# A nanobody interface with RlpA

The nanobody covered a surface of the bacterial protein RlpA, a probable endolytic peptidoglycan transglycosylase, where loops, strands and a helix bring aromatic rings together with acidic and basic side chains. All structures and binding outcomes here were computed, and none was measured in an assay.

Target sequence: MPQNQSAQQGASTKPEQPGTVLRGKASYYGDEFHGRKTANGEIYDRSKISAAHKTLPFGTIVRVRNLNNNKEIIVRINDRGPFVAGRVIDLSYAAARELDMLRDGVVDVEVTVLE

Starting nanobody: QVQLQESGGGLVQAGGSLRLSCAASGRTSSIDGVGWFRQAPGKEREFVATINLDGDSTYYTDSVKGRFTISRDNAKNTVYLQMNSLKPDDTAVYYCAAEERVTTTSIRYSAYGYWGQGTQVTVSS

Numbering is sequential along each chain and follows no antibody scheme. Each mutant carried one change to the reference, meaning the best nanobody so far.

## CDR3 beside target Asp79 and Arg80

The sequence containing Ser110→Asp was predicted to bind more loosely than the starting design. Ser110 had hydrogen-bonded to target Asp79. The mutant could not be placed reliably, but repulsion between neighbouring carboxylates was a plausible cause.

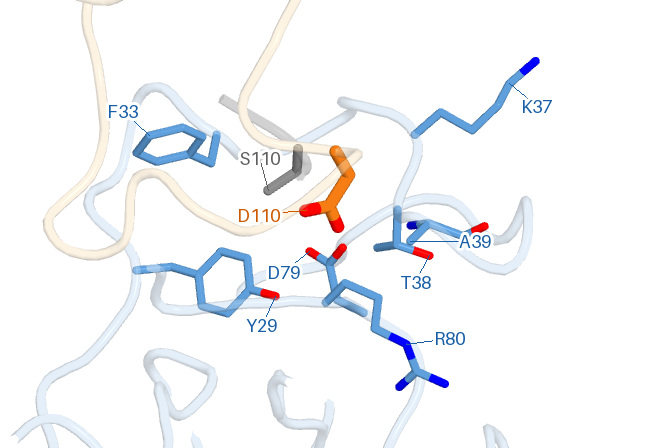
Ser110→Asp is overlaid on the reference pose near target Asp79, with the old side chain gray, the new one orange and target residues blue. These views use one predicted model apiece and draw its polar contacts as dashes; some don't hold up in repeat predictions, and the text doesn't count them.

Versus the reference, Tyr109→Val bound far worse in the prediction. Tyr109 had rested against target Thr38, Ala39 and Arg80, sharing a backbone hydrogen bond with Arg80. No dependable complex emerged with valine, which was probably too short to span that patch.

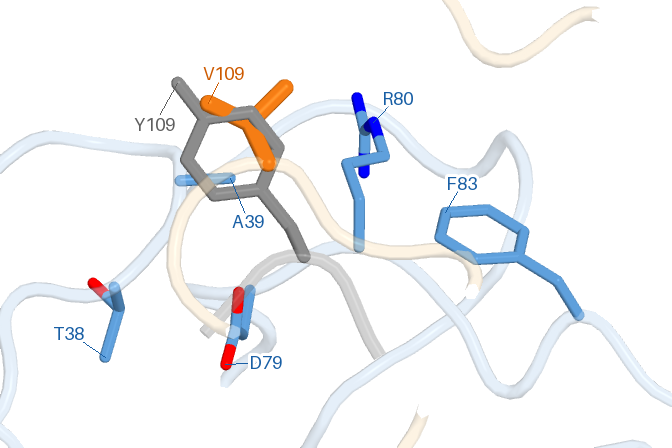
Tyr109→Val is overlaid on the reference pose beside target Thr38, Ala39 and Arg80.

## Around target Phe83 and Phe33

Benchmarked against the reference, Tyr59→Ile ranked lower for predicted binding. This CDR2 tyrosine had lain across target Lys54, Phe83, Val84 and Ala85. The mutant's placement was uncertain, but a branched aliphatic chain may have been a poor substitute for the flat ring.

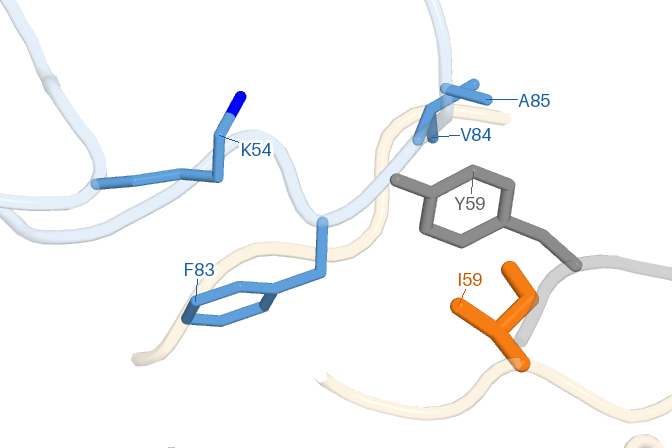
Tyr59→Ile is shown with target Lys54, Phe83, Val84 and Ala85.

The nanobody carrying Ala111→Leu in CDR3 was expected to bind more loosely. Alanine had nestled against target Phe33, while leucine's contacts could not be established. The space beside the ring may have suited only a small group.

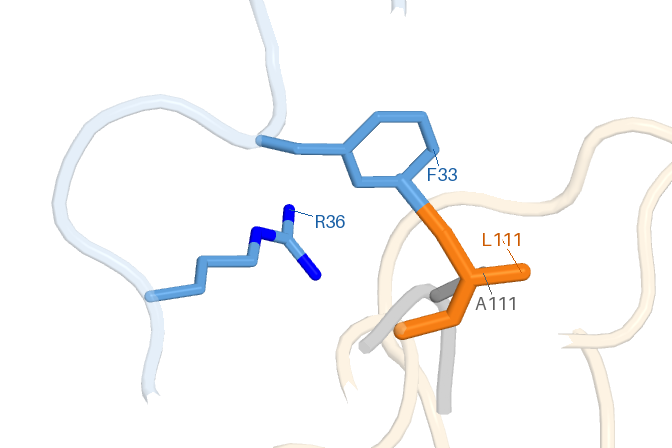
Ala111→Leu appears beside target Phe33 and Arg36.

Relative to the reference, Thr50→Trp in CDR2 was predicted to bind worse. Threonine had only grazed target Phe83. Although an indole could in principle extend that contact, the mutant had no well-defined binding mode, possibly because of crowding.

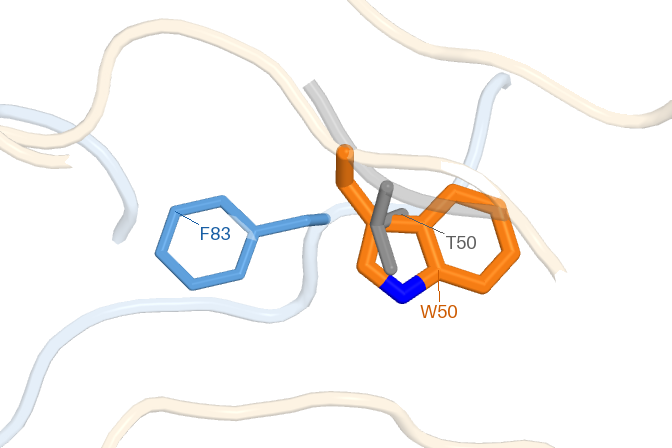
Thr50→Trp is drawn next to target Phe83.

Set against the reference, Tyr59→His ranked lower for computed binding. Whether histidine kept any of the tyrosine's packing on target Lys54 and Phe83 to Ala85 was unresolved. Together with the isoleucine result, this suggested a preference for a broad aromatic face.

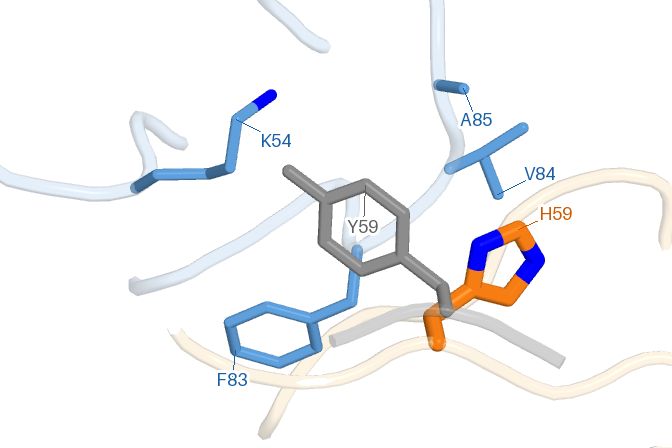
Tyr59→His is shown among target Lys54, Phe83, Val84 and Ala85.

The sequence containing Val102→Arg in CDR3 was predicted to bind more tightly and became the reference. Valine had touched target Glu32 and Phe33. Arginine kept the Phe33 contact, while nanobody Thr103 gained packing against Glu32. A positive charge near that acidic residue may have helped, although no salt bridge appeared.

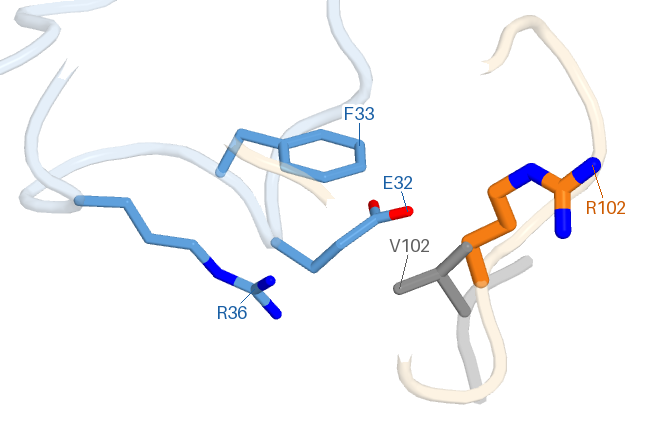
Val102→Arg appears with target Glu32, Phe33 and Arg36.

## CDR3 serines facing target Asp90 and Asp79

Versus the new reference, Ser106→Leu was modelled as binding far worse. Ser106 had hydrogen-bonded to target Asp90. Leucine gave no trustworthy arrangement, perhaps because it removed the hydroxyl and pushed nonpolar bulk toward a charge.

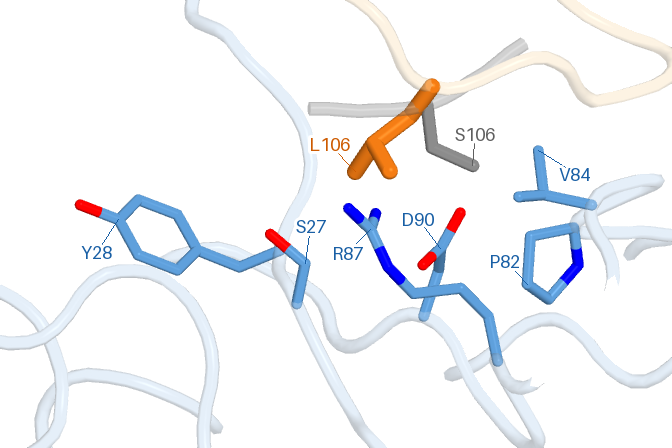
Ser106→Leu is shown with target Pro82, Arg87 and Asp90.

Tried again with Arg102 present, Ser110→Asp ranked below the reference for predicted binding. Here serine had hydrogen-bonded to target Asp79 and, through its backbone, to target Arg36. The mutant's position was again uncertain, and charge repulsion remained a likely explanation.

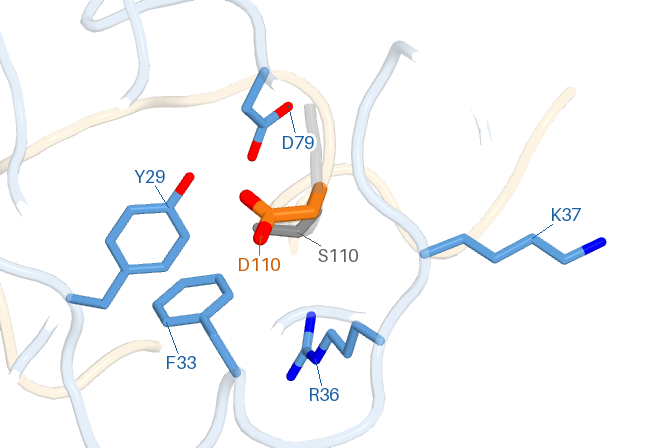
Ser110→Asp is drawn with target Arg36, Lys37 and Asp79.

The nanobody carrying Ser106→Arg was expected to bind much more loosely. Arginine might have replaced the serine's bond to target Asp90 with a salt bridge, but no convincing complex resulted. Its size may have outweighed its complementary charge.

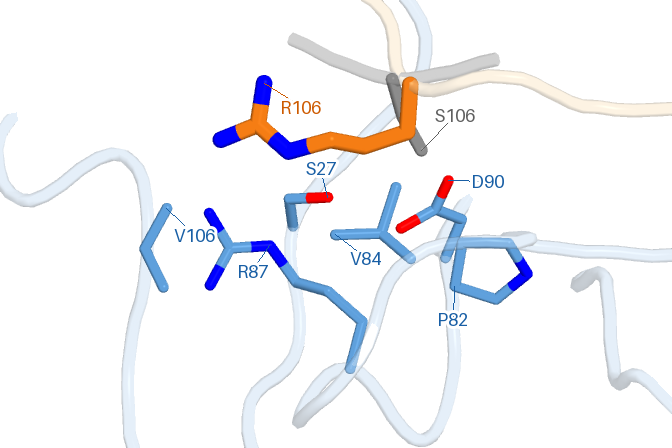
Ser106→Arg appears near target Pro82, Arg87 and Asp90.

Compared with the reference, Ser106→Asp bound far worse in the calculation, and its contacts were undetermined. A hydrogen-bond donor to target Asp90 had become a carboxylate, which would presumably repel it.

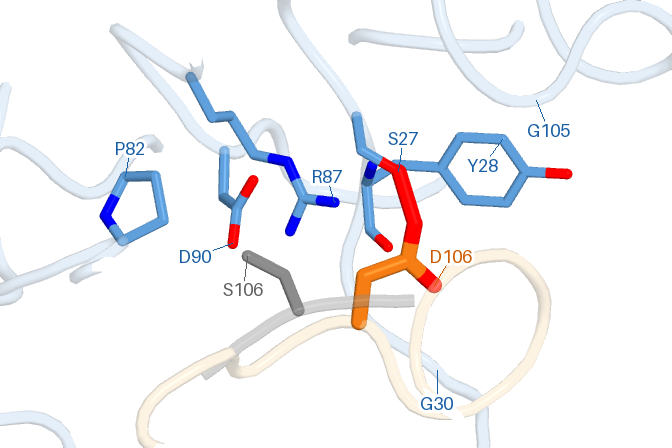
Ser106→Asp is shown beside target Ser27, Arg87 and Asp90.

Benchmarked against the reference, Ser106→Val ranked lower for predicted binding. Valine packed against target Pro82 and Asp90 but lost the hydrogen bond, and nanobody Arg108 lost contact with target Ala52. Being compact and neutral may explain why valine cost less than leucine, arginine or aspartate.

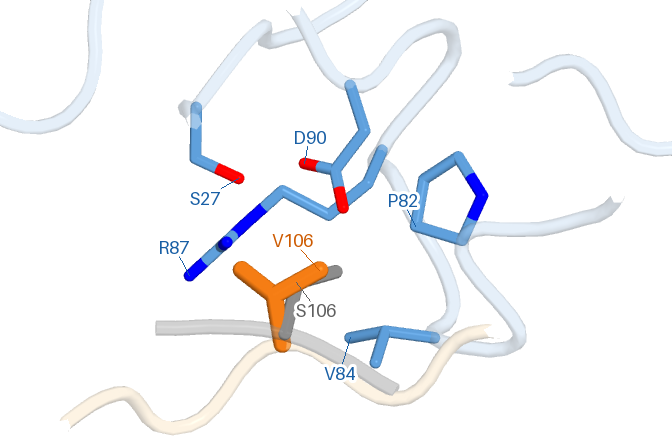
Ser106→Val is drawn with target Pro82 and Asp90.

## CDR1 and CDR3 around the target's Phe83 loop

The sequence containing Gly33→Arg in CDR1 was predicted to bind far more loosely. This glycine had made no persistent target contact, and the mutant could not be positioned with confidence, so contacts did not explain the loss.

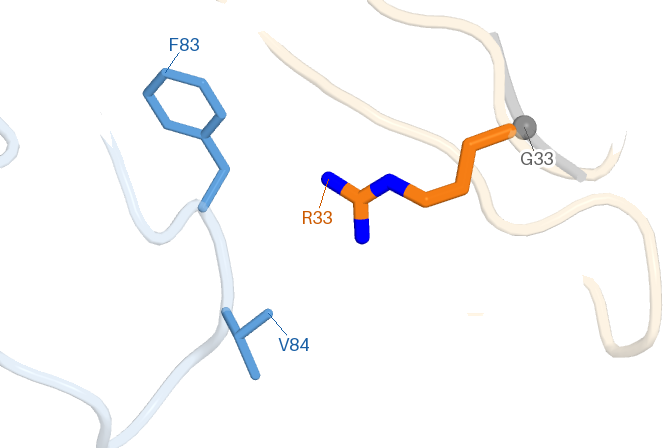
Gly33→Arg is overlaid on the reference pose near target Phe83 and Val84.

Versus the reference, Tyr109→Glu was computed to bind far worse, with no reliable geometry. As with valine, the ring covering target Thr38, Ala39 and Arg80 was gone. Any attraction between glutamate and Arg80 apparently could not replace that packing.

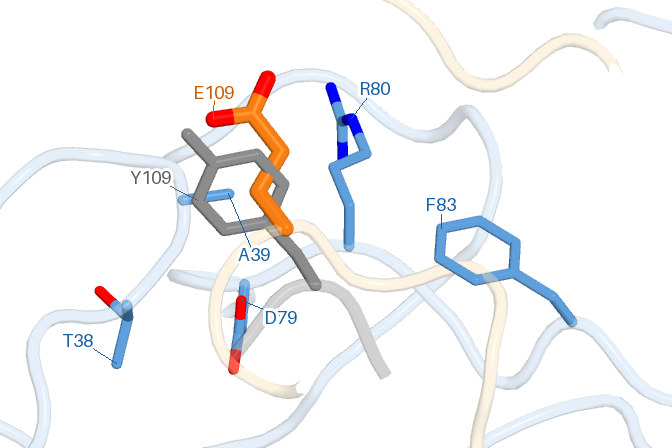
Tyr109→Glu is overlaid on the reference pose beside target Thr38, Ala39 and Arg80.

## The centre and base of CDR3

Set against the reference, Arg108→Asn ranked far higher for predicted binding and was carried forward with Arg102. Arg108 had packed against target Tyr29, Phe33, Ala52 and Asp90, forming a salt bridge with Asp90. Asparagine kept the aromatic contacts and hydrogen-bonded to Asp90 instead. Nanobody Thr104 gained a hydrogen bond to the backbone of target Tyr28, while nanobody Ser110 gained one to the backbone of target Lys37 and packed against target Tyr29. The shorter side chain may have let the loop settle closer, more than repaying the lost salt bridge.

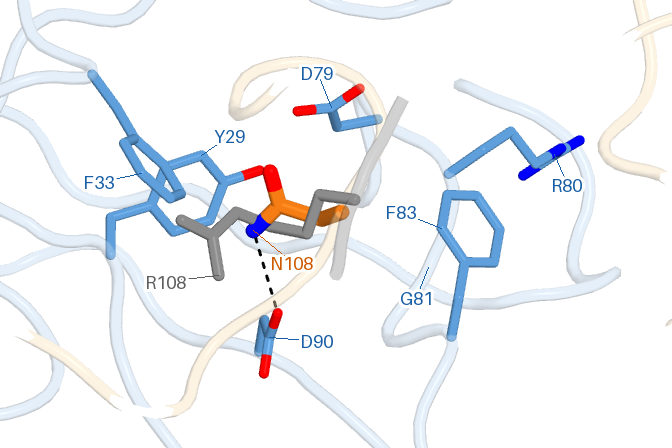
Arg108→Asn is shown among target Tyr29, Phe33 and Asp90.

The nanobody carrying Glu99→Ile was expected to bind more tightly and became the reference. Neither residue at this position, at the base of CDR3, touched the target consistently. Contacts therefore left the gain unexplained, though an effect on loop shape was possible.

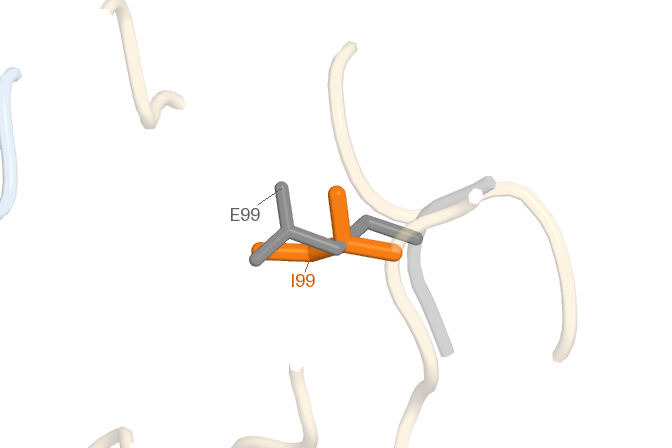
Glu99→Ile is shown with no target residue close enough to draw.

Relative to that reference, Asn108→His was predicted to bind far worse. Histidine lay against target Tyr29, Phe33 and Asp90 but lacked asparagine's hydrogen bond to Asp90, and nanobody Ala111 lost its backbone hydrogen bond to target Arg36. Like arginine, the larger ring may have kept the loop from seating closely.

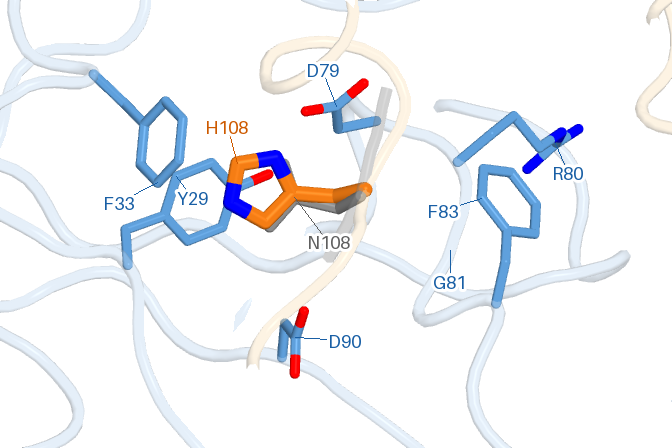
Asn108→His appears with target Tyr29, Phe33 and Asp90.

## The whole interface

The best design overall was Glu99→Ile/Val102→Arg/Arg108→Asn. It was predicted to bind far better than the starting nanobody, and its interface was modelled with confidence.

Final sequence: QVQLQESGGGLVQAGGSLRLSCAASGRTSSIDGVGWFRQAPGKEREFVATINLDGDSTYYTDSVKGRFTISRDNAKNTVYLQMNSLKPDDTAVYYCAAIERRTTTSINYSAYGYWGQGTQVTVSS

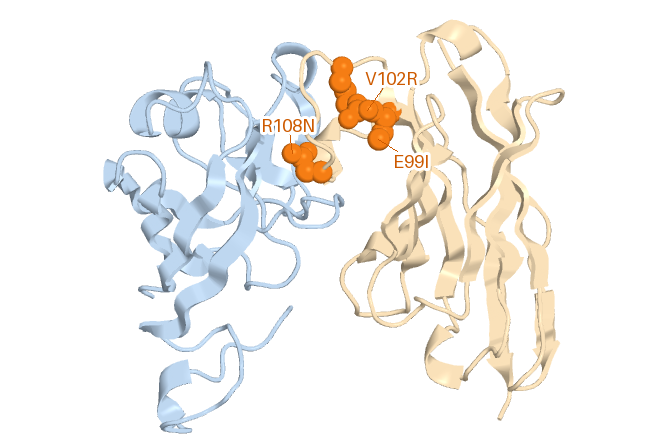
The final complex is shown with RlpA pale blue, the nanobody pale orange and the side chains of Glu99→Ile/Val102→Arg/Arg108→Asn as orange spheres.

CDR3 carried most of this interface. Nanobody Ile107 and Tyr112 gathered around target Phe83, together with Tyr59 of CDR2 and framework Phe37 and Phe47. Nanobody Glu44 and Glu100 formed salt bridges with target Arg80 and Arg36, respectively. Of these nanobody residues, only Tyr59 was varied.

The predictions favored a binder with small, neutral hydrogen-bond donors facing the target's aspartates: Ser106 and Asn108 toward Asp90, and Ser110 toward Asp79. They also favored broad tyrosine rings at binder positions 59 and 109, arginine at 102 beside the target helix and, for unclear reasons, isoleucine at 99. They disfavored acidic side chains at 106, 109 and 110, and the bulkier replacements tried for the binder's Gly33, Thr50, Ser106, Asn108 and Ala111.